Designing a minibinder against a PAS domain

The target, a PAS domain-containing protein from Actinomycetes, poses a problem of mixed chemistry. Its strands expose hydrophobic side chains among charged ones, and the adjoining loops carry aspartates, proline and tryptophan. A binder must cover the nonpolar surface without stranding polar groups away from water.

Target sequence: MGVKDSYAVVVADTDGLIRSWDSGAERLLGHQAGAVVGQRLDVIVPDEYKEAHWTAFHALMATPATSTDTALDRGAVRLPVHCQDGSVRPLAVRLILLRDPWGSPAGAVALFSAAEAPAGADALPEL

The starting design is a helical minibinder of 77 residues that meets the target mainly through its second and third helices: DIERIIRRLVRKFGIPSEVFERMMVKVFSLIEEGSDESEEEQEESIRNLAEILMIVYRDSIERREEEERRREREREQ

This is the structural model for those sequences.
């Protein structure tokens, strides 16, 4: 019985392919790592949000290497997440742009939890 | 400990990117926050951190290698 919720951790590359899916993600989202690693992120995006998600994801991956803005950690926002059982759950999602040492986008980390968070009305990932 | 590893990797590439270092330290601290109470969660945090490092540096290395191959193809034309 943890005092604080574990994050479900998902790591994706610049193409939006899932590279890491931990046991927290298996418990919270229901998808098994063996089923989703190597697949695109849209496995967790509700159908009506998939186009907006990819538009936002590609905009995130276009972040200039010269940007000094670290606002990529803007806290968690509540987003609709498509779980393995077919349900769409509002979950707290914290999104962090990964940058290589030269500042170029290298992928993203998404941290999910069932914790309280402000609603993110248009919700995937404004930076 | 993990922060020191990150700083060594940043220095190994010879690029003093404060933005990159702060990003990596923040990501790792958030992941470690979620793992404070059990060895199983700590092991998963380490695996997540390792995968993040692999992605960050593998793509950078591949980018450099592709650029070198492109320059060689241009010379051979």
């Amino acid at each position: 019985m943890g005092v604080k919720d574990s994050y479900a951790v998902v790591v994706a590359d610049t193409d939006g392919l899932i590279r890491s899916w931990d046991s927290g993600a298996e418990r919270l989202l229901g998808h098994q790592a063996g089923a989703v690693v190597g697949q695109r992120l849209d496995v967790i995006v509700p159908d009506e949000y998939k186009e907006a998600h990819w538009t936002a994801f590609h905009a995130l991956m276009a972040t200039p290497a010269t940007s000094t803005d670290t606002a990529l950690d803007r806290g968690a926002v509540r987003l609709p997440v498509h779980c393995q059982d077919g349900s769409v759950r509002p979950l707290a999602v914290r999104l962090i742009l990964l940058r290589d040492p030269w500042g170029s986008p290298a992928g993203a980390v998404a941290l999910f939890s069932a914790a309280e968070a402000p609603a993110g009305a248009d919700a995937l990932p404004e930076l | 400990d993990i922060e020191r590893i990150i700083r060594r990797l940043v220095r190994k590439f010879g690029i003093p990117s404060e933005v990159f270092e702060r990003m990596m330290v923040k990501v790792f601290s958030l992941i470690e926050e979620g793992s404070d109470e059990s060895e199983e969660e700590q092991e998963e945090s380490i695996r997540n951190l390792a995968e993040i490092l692999m992605i960050v540096y593998r793509d950078s290395i591949e980018r450099r290698e592709e650029e070198e191959r492109r320059r060689e193809r241009e010379r051979e034309q």

All structures and binding outcomes here are computed predictions, not measurements. Each mutant is made from, and compared with, the current lead, the best design so far. Changes are always in the binder, and target residues are labelled as such.

1. With D59E and R64H, predicted affinity appears higher than that of the starting design. On helix 3, D59 has no steady partner, whereas the longer E59 forms a salt bridge with target R19. H64 keeps the packing of R64 against target W102 and adds a hydrogen bond. The pose also shifts, so the benefit may extend beyond these side chains. This mutant becomes the current lead.

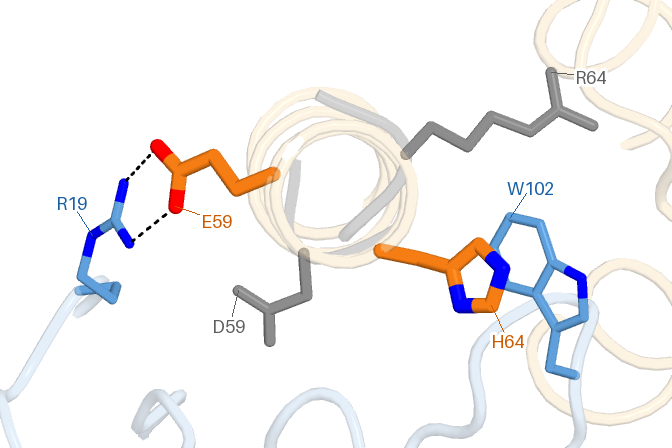
D59E and R64H beside target R19 and W102, with the old binder overlaid on the new pose, old side chains gray, new ones orange and target residues blue. In every panel, a dashed line is a polar contact in that particular model; the description keeps to bonds found in a majority of the models.

2. Together, I31W and S60R strongly disfavor predicted binding. In the current lead, I31 on helix 2 rests on target V9 and L111, while S60 on helix 3 hydrogen-bonds to target D100. Both replacements are much larger and may not fit, but the mutant cannot be placed reliably enough to tell.

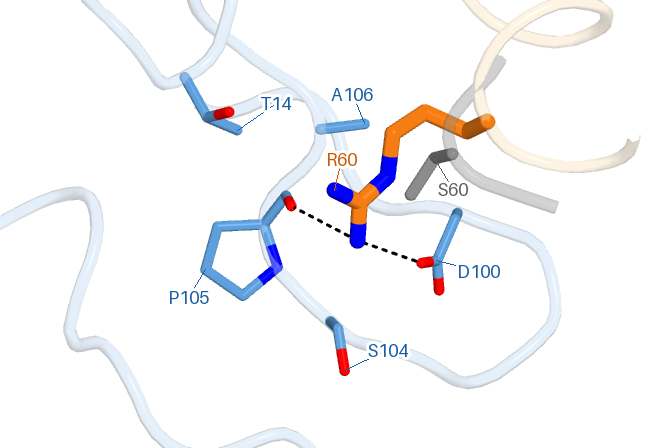
S60R with target D100, P105 and A106.

3. The binding prediction for K26E and V27L is a loss. On helix 2, residue 26 only grazes the target before and after, although glutamate may be unwelcome near target D73. L27 extends the contact of V27 from target I96 to V109 and L111, but binder L30 loses I96. The extra bulk may simply displace a neighbor.

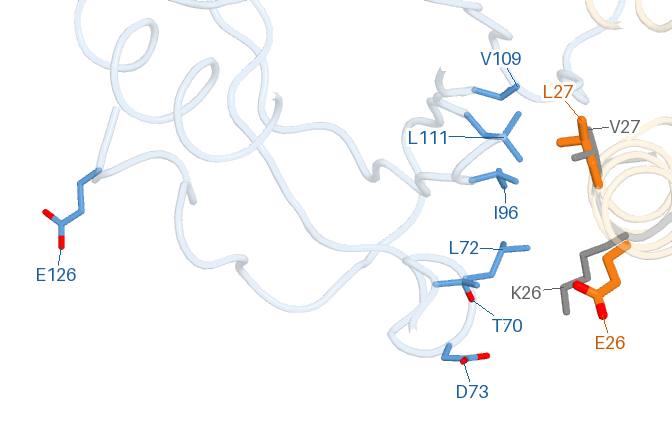
K26E and V27L with target L72, D73, I96, V109 and L111.

4. As a result of L49K and Y57W, both on helix 3, expected affinity decreases. K49 still touches target V9 and reaches D22, but putting a charge against valine is probably costly. W57 keeps the tyrosine's packing on target D100 and P101 and hydrogen-bonds to the R99 backbone, while binder S60 loses its packing on D100.

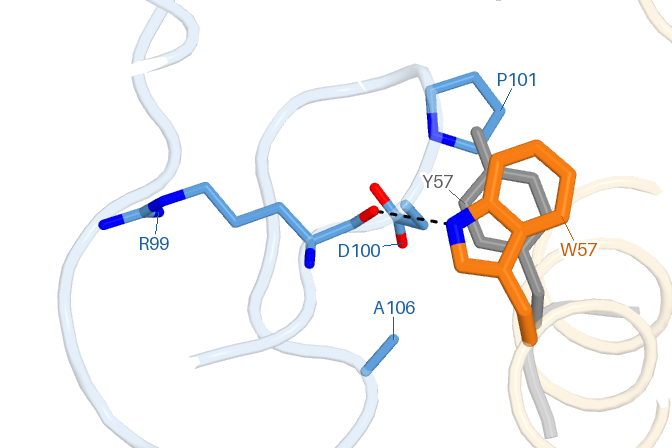
Y57W with target R99, D100 and P101.

5. Between the V27I and L30Y mutant and the current lead, the predicted advantage lies with the lead. I27 adds target V109 to its contact with I96. Y30 trades target D73 for L111 and hydrogen-bonds to R94. These contacts do not explain the loss, though two larger side chains on adjacent helical turns may crowd each other.

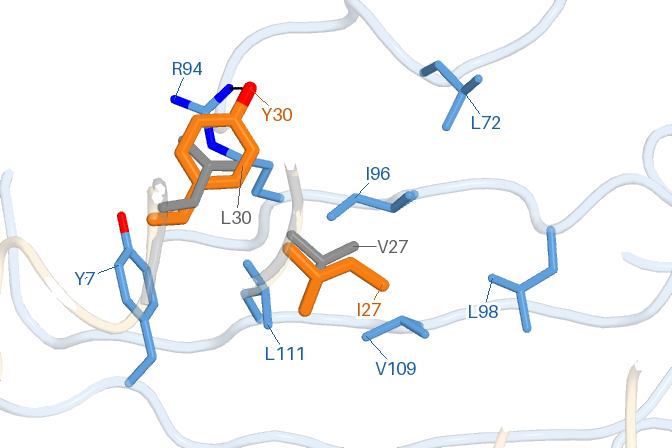
V27I and L30Y with target R94, I96, V109 and L111.

6. Carrying S17D and I52T, the binder forms a stronger modelled interaction than the current lead does. Loop residue 17 goes from no steady contact to brushing target P101. On helix 3, T52 retains the isoleucine's contacts with target R19 and S20 and adds V11. Threonine, with a methyl and a hydroxyl, plausibly suits this boundary between nonpolar and polar surface. Both changes are carried forward.

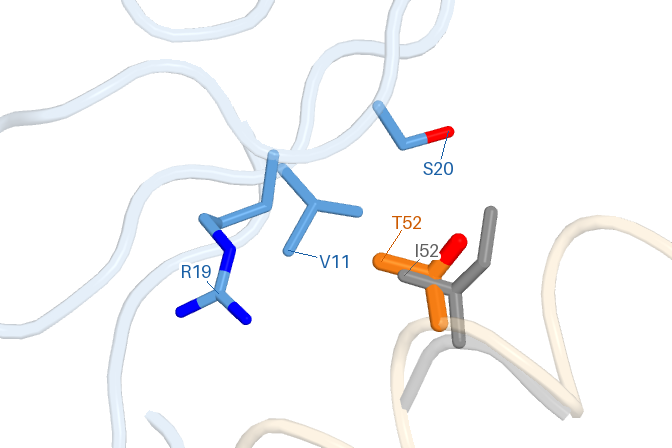
I52T with target V11, R19 and S20.

7. With M23Y and L30S, predicted affinity seems about the same. On helix 2, M23 lies against target T70 and L98; Y23 instead spreads over A71, I96, L97, L98 and V109 and hydrogen-bonds to the I96 backbone. S30 exchanges packing on target D73 and I96 for a hydrogen bond to R94. Gains and losses may cancel, and the lead is unchanged.

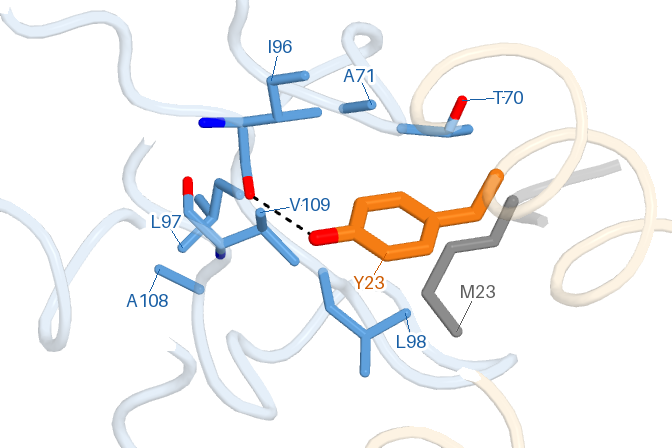
M23Y with target A71, I96, L97, L98 and V109.

8. In combination, M23S and H64R weigh heavily against predicted binding. S23 hydrogen-bonds to the target T70 backbone but gives up the methionine's packing on T70 and L98. R64 stays on target W102, trading its hydrogen bond there for a salt bridge with D100, and binder S60 loses D100. The new polar contacts apparently cannot replace what is lost.

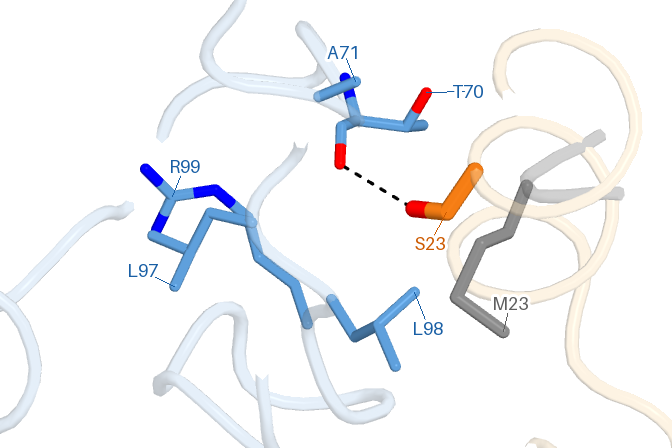
M23S with target T70 and L98.

9. For M23T and T52L, the computed verdict is a large loss. T23 only skims target I96, L97 and L98. L52 keeps target S20 but loses V11 and R19, and binder S60 again loses D100. Taken with mutants 7 and 8, this suggests that position 23 needs a large side chain, although each test includes a second change.

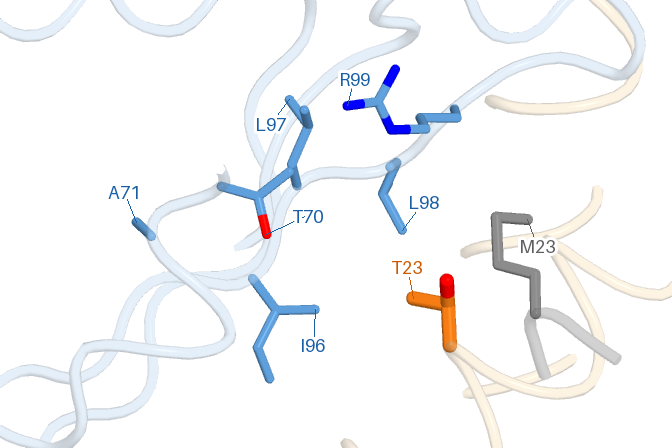
M23T with target T70, I96, L97 and L98.

10. Following V56W and H64F, predicted affinity falls sharply. On helix 3 of the current lead, V56 touches target R19 and H64 hydrogen-bonds to target W102. Tryptophan may be too large for the first site, and phenylalanine cannot make that hydrogen bond at the second. No reliable pose emerges to test either explanation.

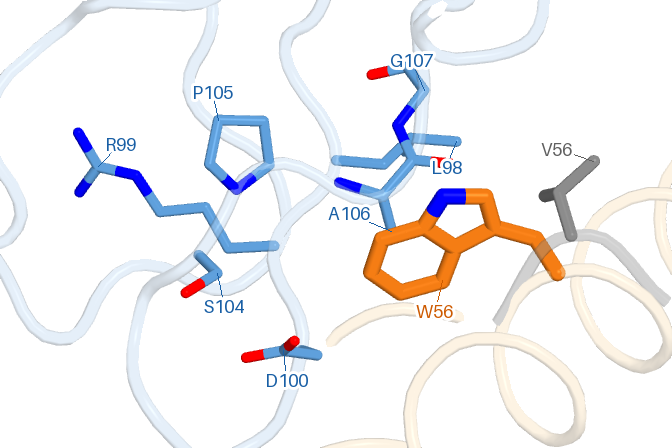
V56W overlaid on the earlier design's pose, with target L98, D100 and A106.

11. Set against the L49W and R63E mutant, the current lead has a large predicted advantage. W49 touches target V9 as leucine does, but binder I31 loses V9, suggesting that the indole crowds the interface. Farther along helix 3, E63 lacks the arginine's light contacts with target T14, P105 and A106.

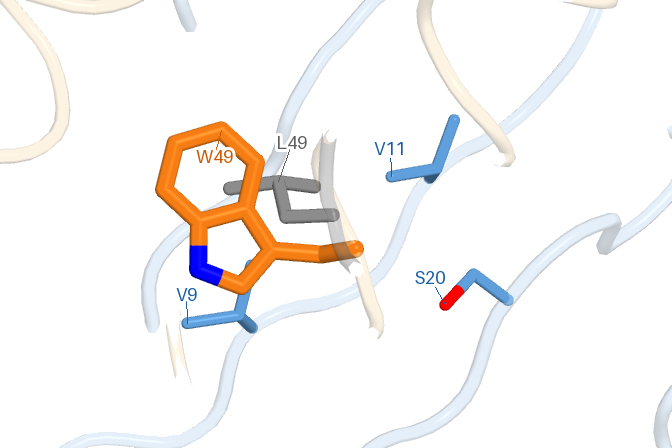
L49W with target V9, V11 and S20.

12. Bearing V19Y and I61W, the binder is expected to bind more weakly than the current lead. On helix 2, Y19 keeps the valine's contacts with target T70 and P101 and adds packing and hydrogen bonds at the R99 and D100 backbone. On helix 3, W61 keeps target W102 but loses P101. That lost packing may matter, but the contacts leave the result largely unexplained.

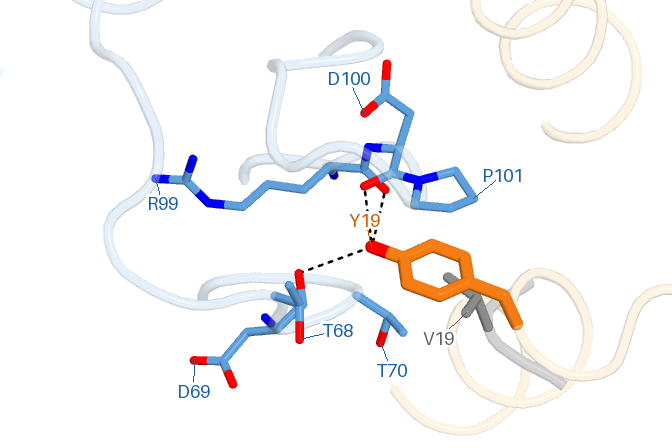
V19Y with target T70, R99, D100 and P101.

13. With R22Q and R63L, modelled affinity appears lower. Residue 22 on helix 2 only brushes target T70 in either form, and L63 drops faint contacts with target T14, P105 and A106. So little changes that the contacts offer no clear cause. Removing two positive charges may weaken attraction to this acidic target.

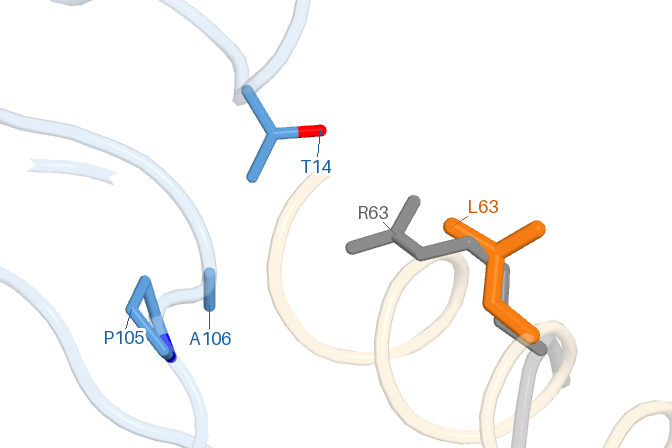
R63L with target T14, P105 and A106.

14. Jointly, L30I and E37Y favor predicted binding. I30 keeps target D73 and I96 and adds R94. In the loop between helices 2 and 3, E37 hardly reaches target S6, whereas Y37 packs against target Y7 and G24 and hydrogen-bonds to D22 and the Y7 backbone. Nearby, binder E41 gains a salt bridge with target R27, and S45 a hydrogen bond to target D22. The tyrosine seems to anchor a wider interface. This mutant becomes the current lead.

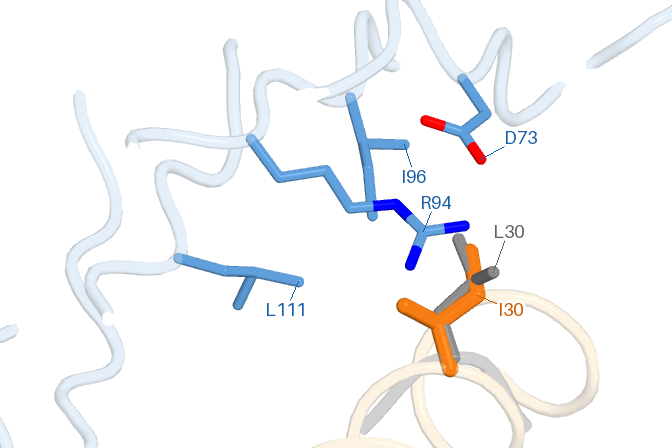
L30I with target D73, R94, I96 and L111.

15. The prediction for S35T and R75F is a loss of binding. Loop residue 35 rests on target Y7 either way, and residue 75, near the end of helix 3, has no steady contact in either form. Binder D36 gains target Y7 while I31 loses target L111, perhaps reflecting a small displacement, but the cause remains unclear.

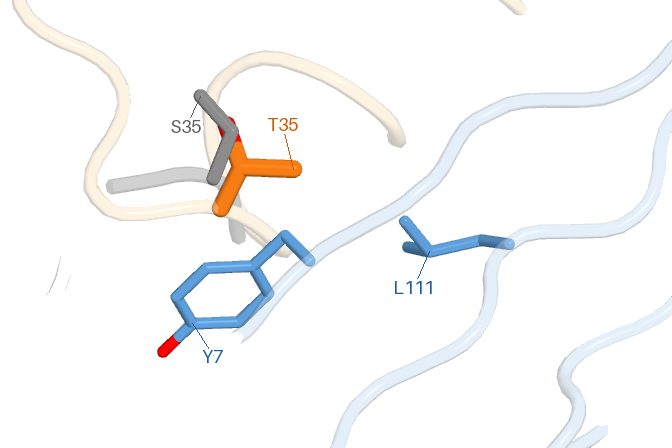
S35T with target Y7 and L111.

16. After V56L and S60A, expected affinity roughly holds. L56 keeps target R19 and reaches D13. A60 stays on target A106 but cannot make the serine's hydrogen bond to D100. That bond is therefore either dispensable or offset by the leucine. The current lead is retained.

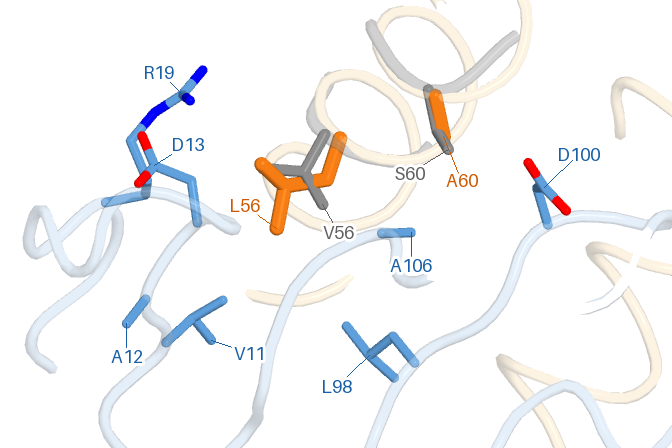
V56L and S60A with target D13, R19, D100 and A106.

17. Comparing the Y37E and V56A mutant with the current lead, the prediction favors the lead. E37 forfeits the tyrosine's contacts with target Y7, D22 and G24, and the salt bridge from binder E41 to target R27 disappears. A56 loses target R19 and just brushes A106. The result supports a role for Y37 without isolating it.

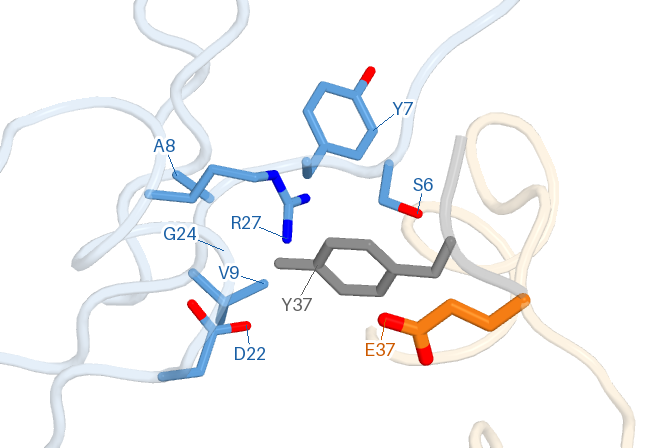
Y37E with target S6, Y7, D22, G24 and R27.

18. Carrying L49V and V56L, the binder makes a stronger predicted interaction than the current lead. The shorter V49 moves from target V9 to V11, and L56 again spans target D13 and R19, this time with binder S60 retained. Trimming one site while extending another may seat helix 3 better. Both changes are kept.

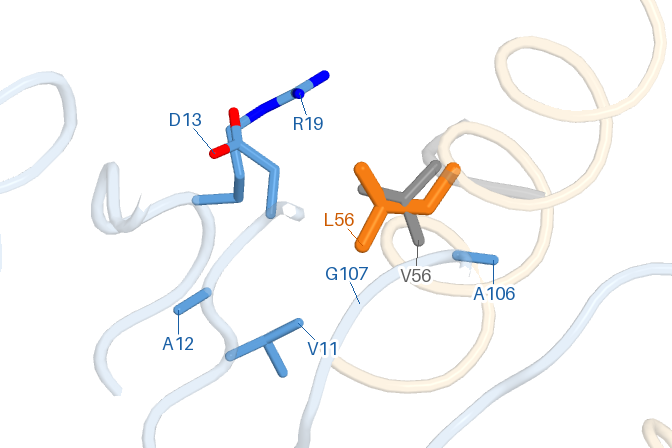
V56L with target V11, D13 and R19.

Mutant 18 is the best design overall and is predicted, with a confident interface, to bind far better than the starting design. It combines S17D, L30I, E37Y, L49V, I52T, V56L, D59E and R64H.

Final sequence: DIERIIRRLVRKFGIPDEVFERMMVKVFSIIEEGSDYSEEEQEESIRNVAETLMILYRESIERHEEEERRREREREQ

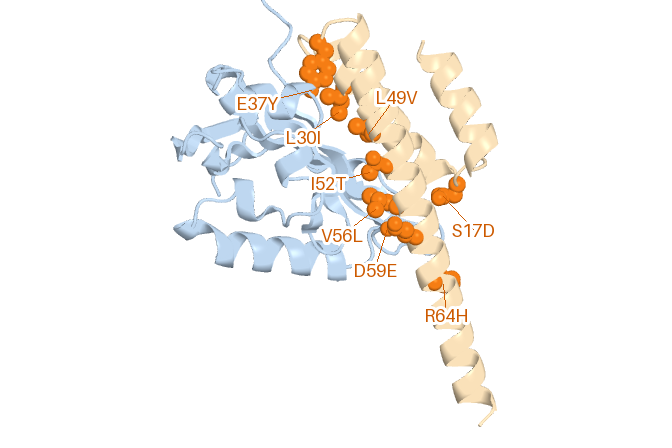
The final complex, with the target pale blue, the binder pale orange and side chains that differ from the start as orange spheres.

The predictions favor a closely fitted aliphatic center. Binder V27, I30, I31, V49 and L53 cover target V9, V11, I96, L98, V109 and L111, with a large side chain such as methionine at binder position 23. Threonine at 52 and leucine at 56 suit the more polar border around target R19.

At the rim, they favor matched polar partners: binder Y37 at target Y7 and D22, E59 at target R19, a small residue at 60 near target D100, H64 against target W102, and binder R22 and K26 facing target D69 and D73.

Because the changes come in pairs, these preferences are inferences. The predictions argue against tryptophan at binder positions 31, 49 and 56, arginine at 60, lysine at 49, small polar residues at 23, and enlarging position 27, even where the larger side chain touches more of the target.